# Nanobody swaps against a DUF2490 domain-containing protein

The target is a DUF2490 domain-containing protein from a Saprospiraceae bacterium.

Target sequence: MNRMNKMRIYKVLILLLFLQPIFTHAQQSEMGNWLMYFGTNKINENFSIHTEIQYRNHTLIPNNVEQLLLRVGLNYHFSNKAFTTAGYAYIPSYVFESKQKNPEVTEHRVWQQFILTNKIGRVKFEHRYRLEQRWVNQSYKNRFRYRLMFFVPFNKNRIEKGTLFLGLYDEIFINDNKVFFDRNRLYVALGYQFHKAASVQIGTLNQRVNDFDKWYLQAALVFNTDWRNKTKE

Starting nanobody (both chains are numbered sequentially): QVQLQESGGGLVQPGGSLRLSCAASGSIASYHYVGWYRQAPGKQREPVAISTLNGRTNYAEPVKGRFTISRDNAQNKVYLQMNSLKPEDTAVYYCWLLNLSYSFDSWGQGTQVTVSS

Folding the sequences together gives this model.
Amino acid sequence: MNRMNKMRIYKVLILLLFLQPIFTHAQQSEMGNWLMYFGTNKINENFSIHTEIQYRNHTLIPNNVEQLLLRVGLNYHFSNKAFTTAGYAYIPSYVFESKQKNPEVTEHRVWQQFILTNKIGRVKFEHRYRLEQRWVNQSYKNRFRYRLMFFVPFNKNRIEKGTLFLGLYDEIFINDNKVFFDRNRLYVALGYQFHKAASVQIGTLNQRVNDFDKWYLQAALVFNTDWRNKTKE
Amino acid sequence: QVQLQESGGGLVQPGGSLRLSCAASGSIASYHYVGWYRQAPGKQREPVAISTLNGRTNYAEPVKGRFTISRDNAQNKVYLQMNSLKPEDTAVYYCWLLNLSYSFDSWGQGTQVTVSS
């Protein structure tokens, strides 16, 4: 079996294994929707600003708000492969069919993270470790999370303008209270880098707590200002 | 957090009926799942009946056709109608809520259901 056919077979088999639960649940009428924006704005060689907006809906049609997430952070880059972040988030949550009433729960969050990226062949891996201090209405909570994300370009050897790619991650959430394991997220999306600094991803997220899960259609717009030094026009 | 108080348990003969009620101290409208679990002596706690926000229901196989879950978001109550009760339904029944977005599950104190001839 030649090397190229072997790699294609493995990629297809891996995707099929992870996509089966998504296809099984996508026919259910309870699917939600997340519309998301992620921005990274480079200040200088070592610092950049993270900005993030998520509009999360209970239902597939984005007219039944579940949560709004506003997140900002300051990144310190140890290298082009490693950085740490400290930041703040504001997260109001709404009841099902609230029709724009006041939020049921408001969370204020301070968060810190470490991100390490590696590459094997054309596949980019991202490790994300995050610690959160959460004020959920009147309750203070701590949470740790770890995400392993893969970016698999299809039509080029790396993610650059014109690259079509697979985005895939698994994320584990761990609490400091009565329940050690909080939740799991599994994400699969198709992405397109339409500009050196910008991409779009469309896919699905499964969020699981204990034996229960919910599926979300996700659309993300991502801006990365690291291209400023390379796109000097 | 939301506190849960069950009522309606008791002793009943086989073939009888009971209606369990669960009163919540706050809004249940944001909870993705509401339901009932039970724990028989010497066994692990198991799901009995679960309702989603959209009103879809799921029942454990031994209780299908006999038990009916309902929720009243306006009154912040969850109900379990139990018909055609059998001795194997004897257990402590717990009310349960889950919000996937920001909280863990919440549990009631439990109510004893005993089915005995």

All structures and binding effects described here are predicted by computer, and none is measured in a laboratory.

## L100D and F104D

Both swaps fall in the binder's CDR3. L100 packs against target V209 and K214 while its backbone hydrogen-bonds to R183 and Q207; F104 has no stable partner. The mutant is inferior to the starting design by the score, so the start remains the baseline.

No reliable pose emerges. Putting a charge beside hydrophobic V209 may be costly, but the two swaps cannot be judged separately.

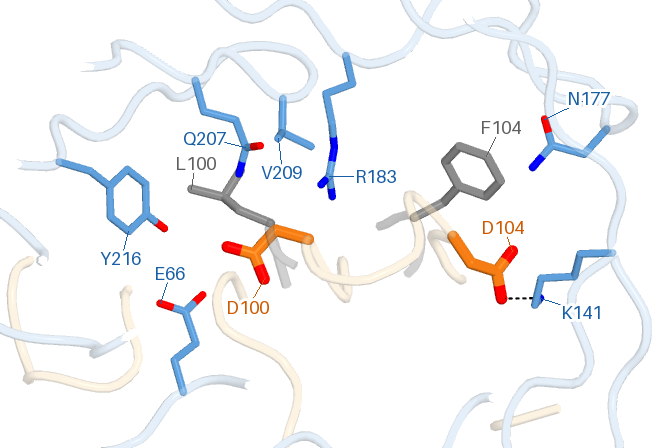
L100D and F104D near target K141, R183, Q207 and V209, with old side chains gray, new ones orange and target residues blue. Only one of the repeated predictions is pictured each time, with dashes for its possible hydrogen bonds; the description keeps to bonds found in a majority of the models.

## H32E

In CDR1, the binder's H32 hydrogen-bonds to target E66. Predicted affinity rises with the swap, and this mutant becomes the baseline.

E32 packs against target K214 and forms a salt bridge with it. That pairing probably outweighs both the nearby negative charge of E66 and the loss of binder contacts from L98 to target V209 and from S101 to target Q67.

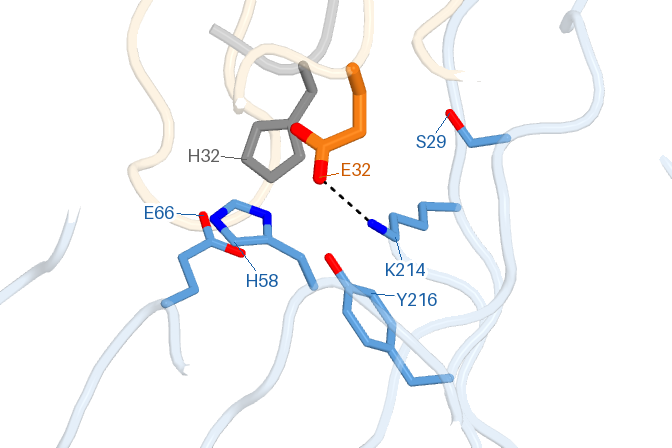
H32E with target S29, H58, E66, K214 and Y216.

## Y102L and F104E

In the baseline's CDR3, Y102 only grazes target Q67, S93, R134 and R183, and F104 still lacks a partner. Together the swaps are computed to be favorable, and both carry forward.

L102 packs on target V105, and the binder's E104 forms a salt bridge with K141. Binder T52 gains contact with target S29, while binder S103 loses a hydrogen bond to R183. Each new side chain suits its partner chemically, but neither can be credited alone.

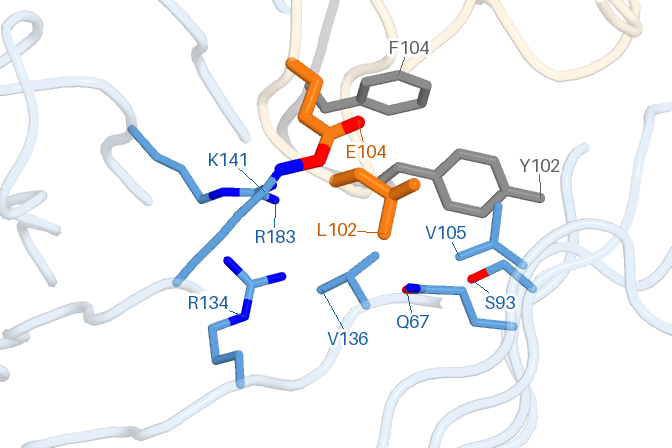
Y102L and F104E with target residues including V105, R134, K141 and R183.

## L53Q

The binder's L53, in CDR2, rests against target F96. Glutamine here is predicted to destabilize the complex, so leucine stays.

Q53 still touches F96, but the backbone hydrogen bond between binder A29 and F96 disappears. A polar amide is probably a poorer partner for the ring, and it may also unsettle neighboring CDR1.

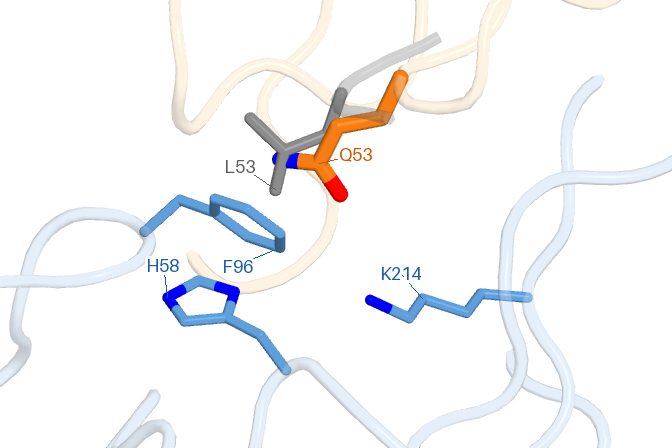
L53Q with target H58, F96 and K214.

## S30F

S30 in the binder's CDR1 touches only target V95. The mutant is superior by the score and takes over as the baseline.

F30 spreads across target S93, Y94, V95, E104 and V105. The likely gain comes from a broad, nonpolar ring covering a partly hydrophobic surface that serine is too small to reach.

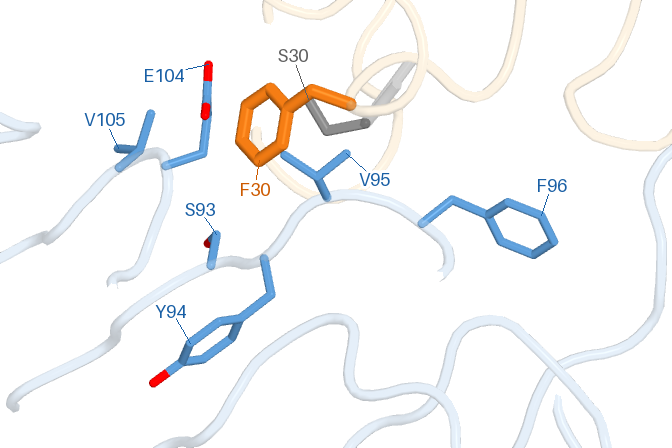
S30F with target S93, Y94, V95, F96, E104 and V105.

## F30V

This swap replaces the binder's new F30, which covers target S93, Y94, V95, E104 and V105. Predicted affinity falls sharply, and the baseline keeps phenylalanine.

V30 reaches only target V95 and E104. Binder A29 picks up V95, but binder N54 loses target E30 and binder L100 loses target Q207. Taken with the serine result, this suggests that the position needs size as well as nonpolar character.

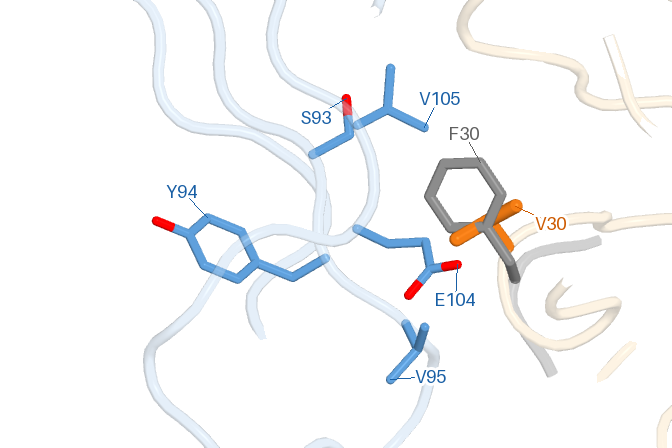
F30V with target S93, Y94, V95, E104 and V105.

## Y33N and D105Y

The binder's Y33, in CDR1, packs against target F212 and hydrogen-bonds to the backbone of D213. Its D105, in CDR3, touches target F181. The pair is computed to be strongly unfavorable, and neither swap is kept.

N33 makes only glancing contact with target S29 and F212, and binder E32 loses a hydrogen bond to S29. Y105 packs on target V209 and N210 and hydrogen-bonds to N210. Lost ring packing at F212 is a plausible cause, though Y105 may share the responsibility.

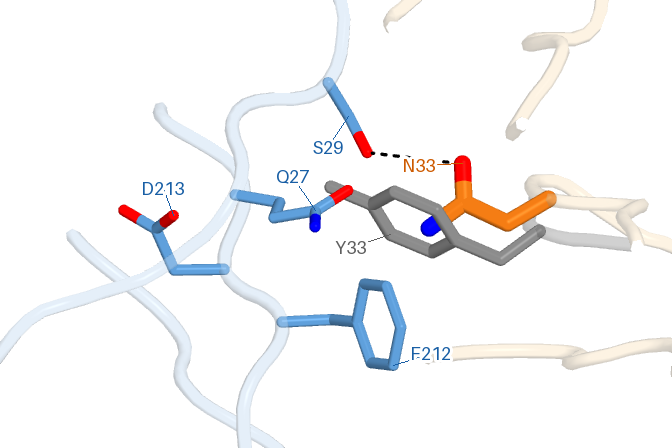
Y33N with target Q27, S29, F212 and D213.

## E104W

The binder's E104 lies against target K141 and forms a salt bridge with it. With tryptophan there, predicted affinity is essentially unchanged, and the baseline stands.

W104 packs on target V105 and V136 instead. Hydrophobic contact may make up for the lost charge pair, or this position may contribute little either way.

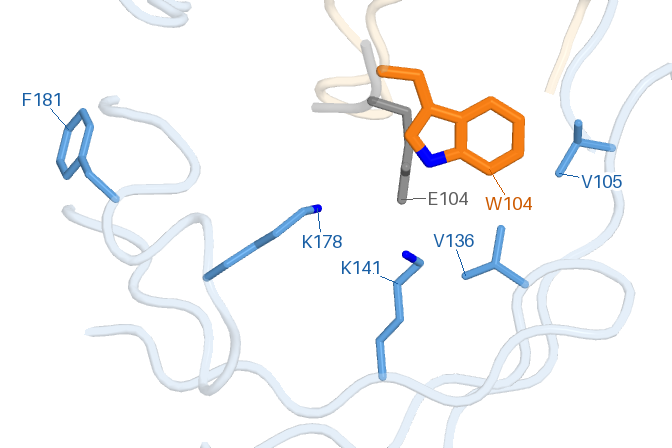
E104W with target V105, V136, K141, K178 and F181.

## D105S

Here the binder's D105, which touches target F181, is swapped on its own. The change is computed to be about neutral and is not adopted.

S105 has no lasting contact with the target. The contact between aspartate and the F181 ring therefore seems to be worth little.

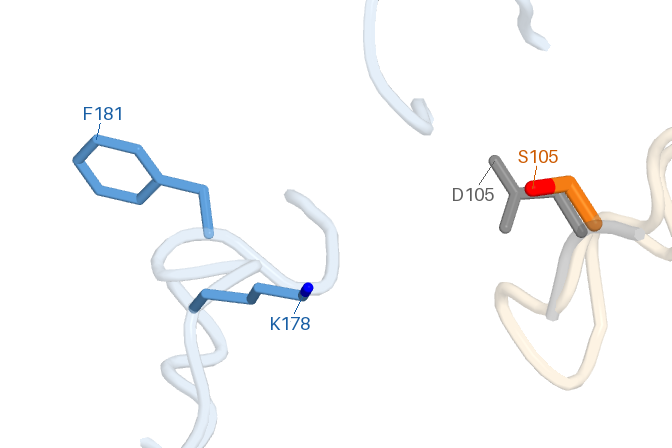
D105S with target K178 and F181.

## S103G

In the baseline's CDR3, S103 hydrogen-bonds to target R183 and packs on V209. By the score, the mutant is roughly level with the baseline, which keeps serine.

G103 merely brushes target F181, R183 and V209, and binder L100 loses contact with Q207. However, the backbone of binder L102 gains a hydrogen bond to R183, which may stand in for the one serine supplies.

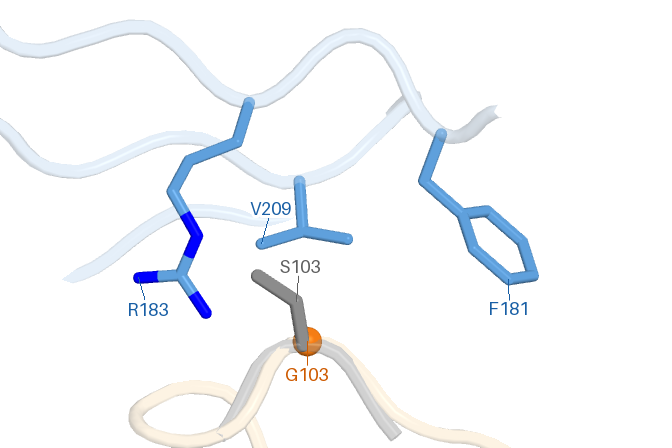
S103G with target F181, R183 and V209.

## Y33Q

This swap alters only the binder's Y33, the partner of target F212 and the D213 backbone. It is computed to be unfavorable and is dropped.

Q33 still packs on F212 and adds a hydrogen bond to target S29, but the bond to D213 is gone. Either that bond matters, or a flexible amide is a poor substitute for a ring against F212.

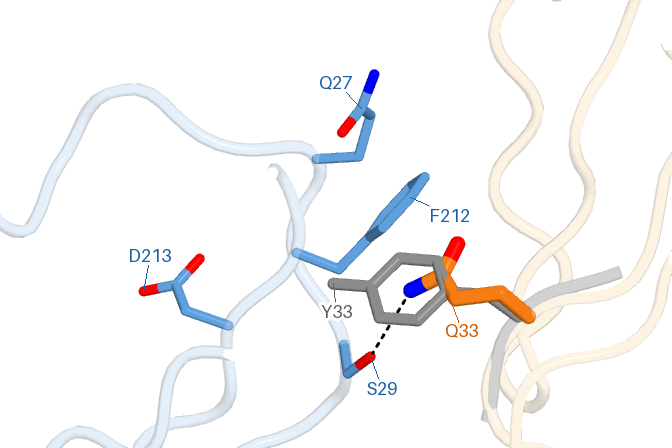
Y33Q with target Q27, S29, F212 and D213.

## Y33F

Phenylalanine removes just the hydroxyl from the binder's Y33, which contacts target F212 and the D213 backbone. The complex is predicted to be about as stable as before, and tyrosine remains in the baseline.

F33 packs on target Q27, Q28, S29 and F212, with no hydrogen bond to D213. That bond thus appears dispensable, which points to the missing ring as glutamine's problem.

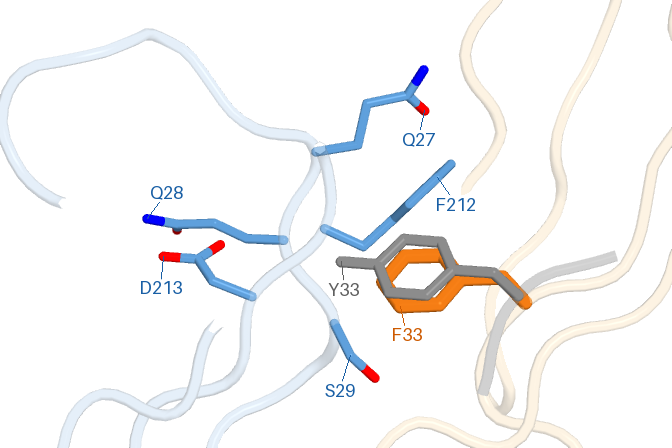
Y33F with target Q27, Q28, S29, F212 and D213.

## L100V and S103D

The binder's L100 now packs on target Q207, V209, F212 and D213, with a backbone hydrogen bond to R183. Its S103 hydrogen-bonds to R183 and touches V209. Predicted affinity falls for the double mutant, so the baseline holds.

V100 keeps the backbone bond but packs only on Q207. D103 hydrogen-bonds to target N175 and touches R183 and V209, yet lies close to the negative D182. Binder S101 gains a hydrogen bond to target Y216, while binder E32 loses hold of target S29. Reduced packing, charge repulsion or both could explain the decline.

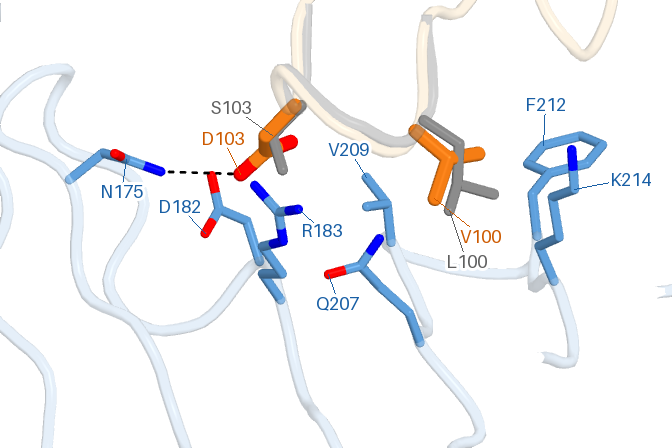
L100V and S103D with target residues including N175, D182, R183, Q207, V209 and F212.

## S103W

Tryptophan replaces the binder's S103, beside target R183 and V209. The mutant is inferior by the score and is set aside.

W103 packs on target F173, R183, N184, R185, Q207 and V209, with hydrogen bonds to R183 and Q207. But binder L100 and S101 both lose their backbone hydrogen bonds to R183, and L100 loses Q207. The bulky ring probably makes its contacts by displacing the rest of the loop, whereas serine and glycine fit without doing so.

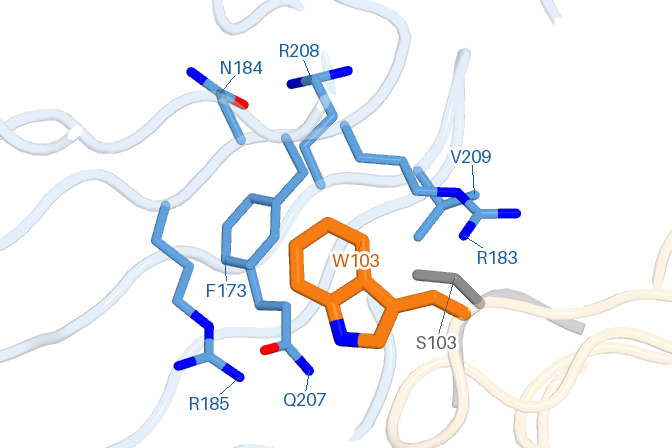
S103W with target residues including F173, R183, R185, Q207 and V209.

## L102F

The binder's L102 packs on target V105. Predicted affinity neither rises nor falls appreciably with phenylalanine, and leucine is retained.

F102 keeps V105 and also reaches target S93 and V136, while binder L100 loses Q207. These changes may cancel out, and either hydrophobic side chain seems adequate here.

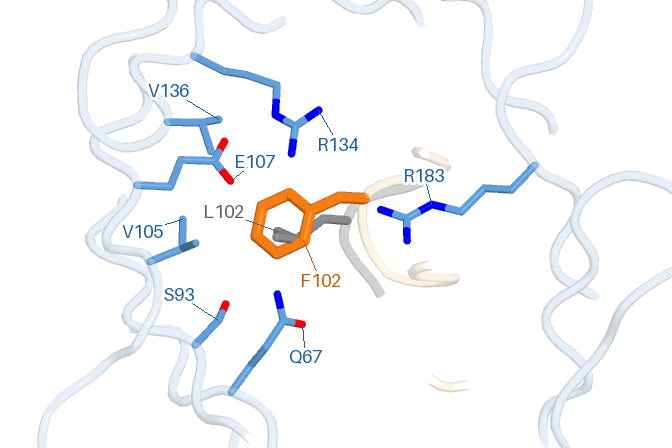
L102F with target residues including S93, V105, R134 and V136.

## Y33G

Glycine removes the whole side chain of the binder's Y33, the partner of target F212 and D213. The swap is predicted to destabilize the complex severely and is not carried forward.

G33 scarcely reaches F212, and binder L100 loses D213. Binder E32 and T52 gain contact with F212, and binder L102 with target V136, but these evidently cannot compensate. Of the residues tried at position 33, only the aromatic ones match the baseline, suggesting that the ring is what counts.

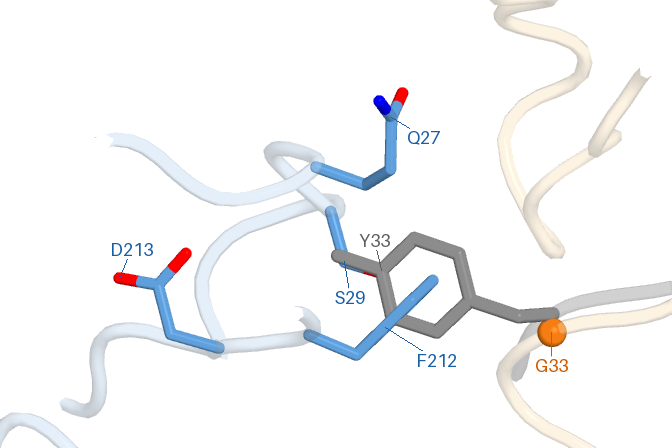
Y33G with target Q27, S29, F212 and D213.

## The final design

The best design overall carries S30F, H32E, Y102L and F104E. It is far superior to the start by the score, and its interface is predicted with confidence.

Final sequence: QVQLQESGGGLVQPGGSLRLSCAASGSIAFYEYVGWYRQAPGKQREPVAISTLNGRTNYAEPVKGRFTISRDNAQNKVYLQMNSLKPEDTAVYYCWLLNLSLSEDSWGQGTQVTVSS

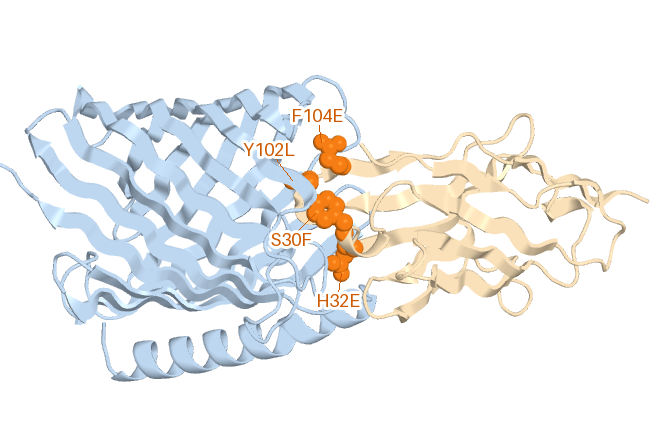
The whole final complex, with the target pale blue, the binder pale orange and side chains that differ from the start as orange spheres.

## What the predictions favor

The clearest preferences lie in the binder's CDR1. The predictions favor a large ring at position 30, where phenylalanine covers the target surface around Y94, V95 and V105. They favor glutamate at 32, paired with target K214, and tyrosine or phenylalanine at 33, against target F212. Binder I50, W96 and L98 also pack on F212, although no swap tests them. In CDR2, leucine at 53 is preferred to glutamine beside target F96.

In CDR3, the modelled interface relies on backbone hydrogen bonds from binder positions 100 and 101 to target R183, with a small, uncharged residue at 103 leaving room for them. Leucine is the safest choice at 100, though its replacements appear only in double mutants. Other positions are more tolerant: 102 accepts leucine or phenylalanine, 104 glutamate or tryptophan, and 105 aspartate or serine.

The predictions argue against shrinking binder position 30, removing the ring at 33 or crowding 103, and more tentatively against aspartate at 100 or 103. Extra contacts are not expected to help when they cost the loop its backbone hydrogen bonds to the target.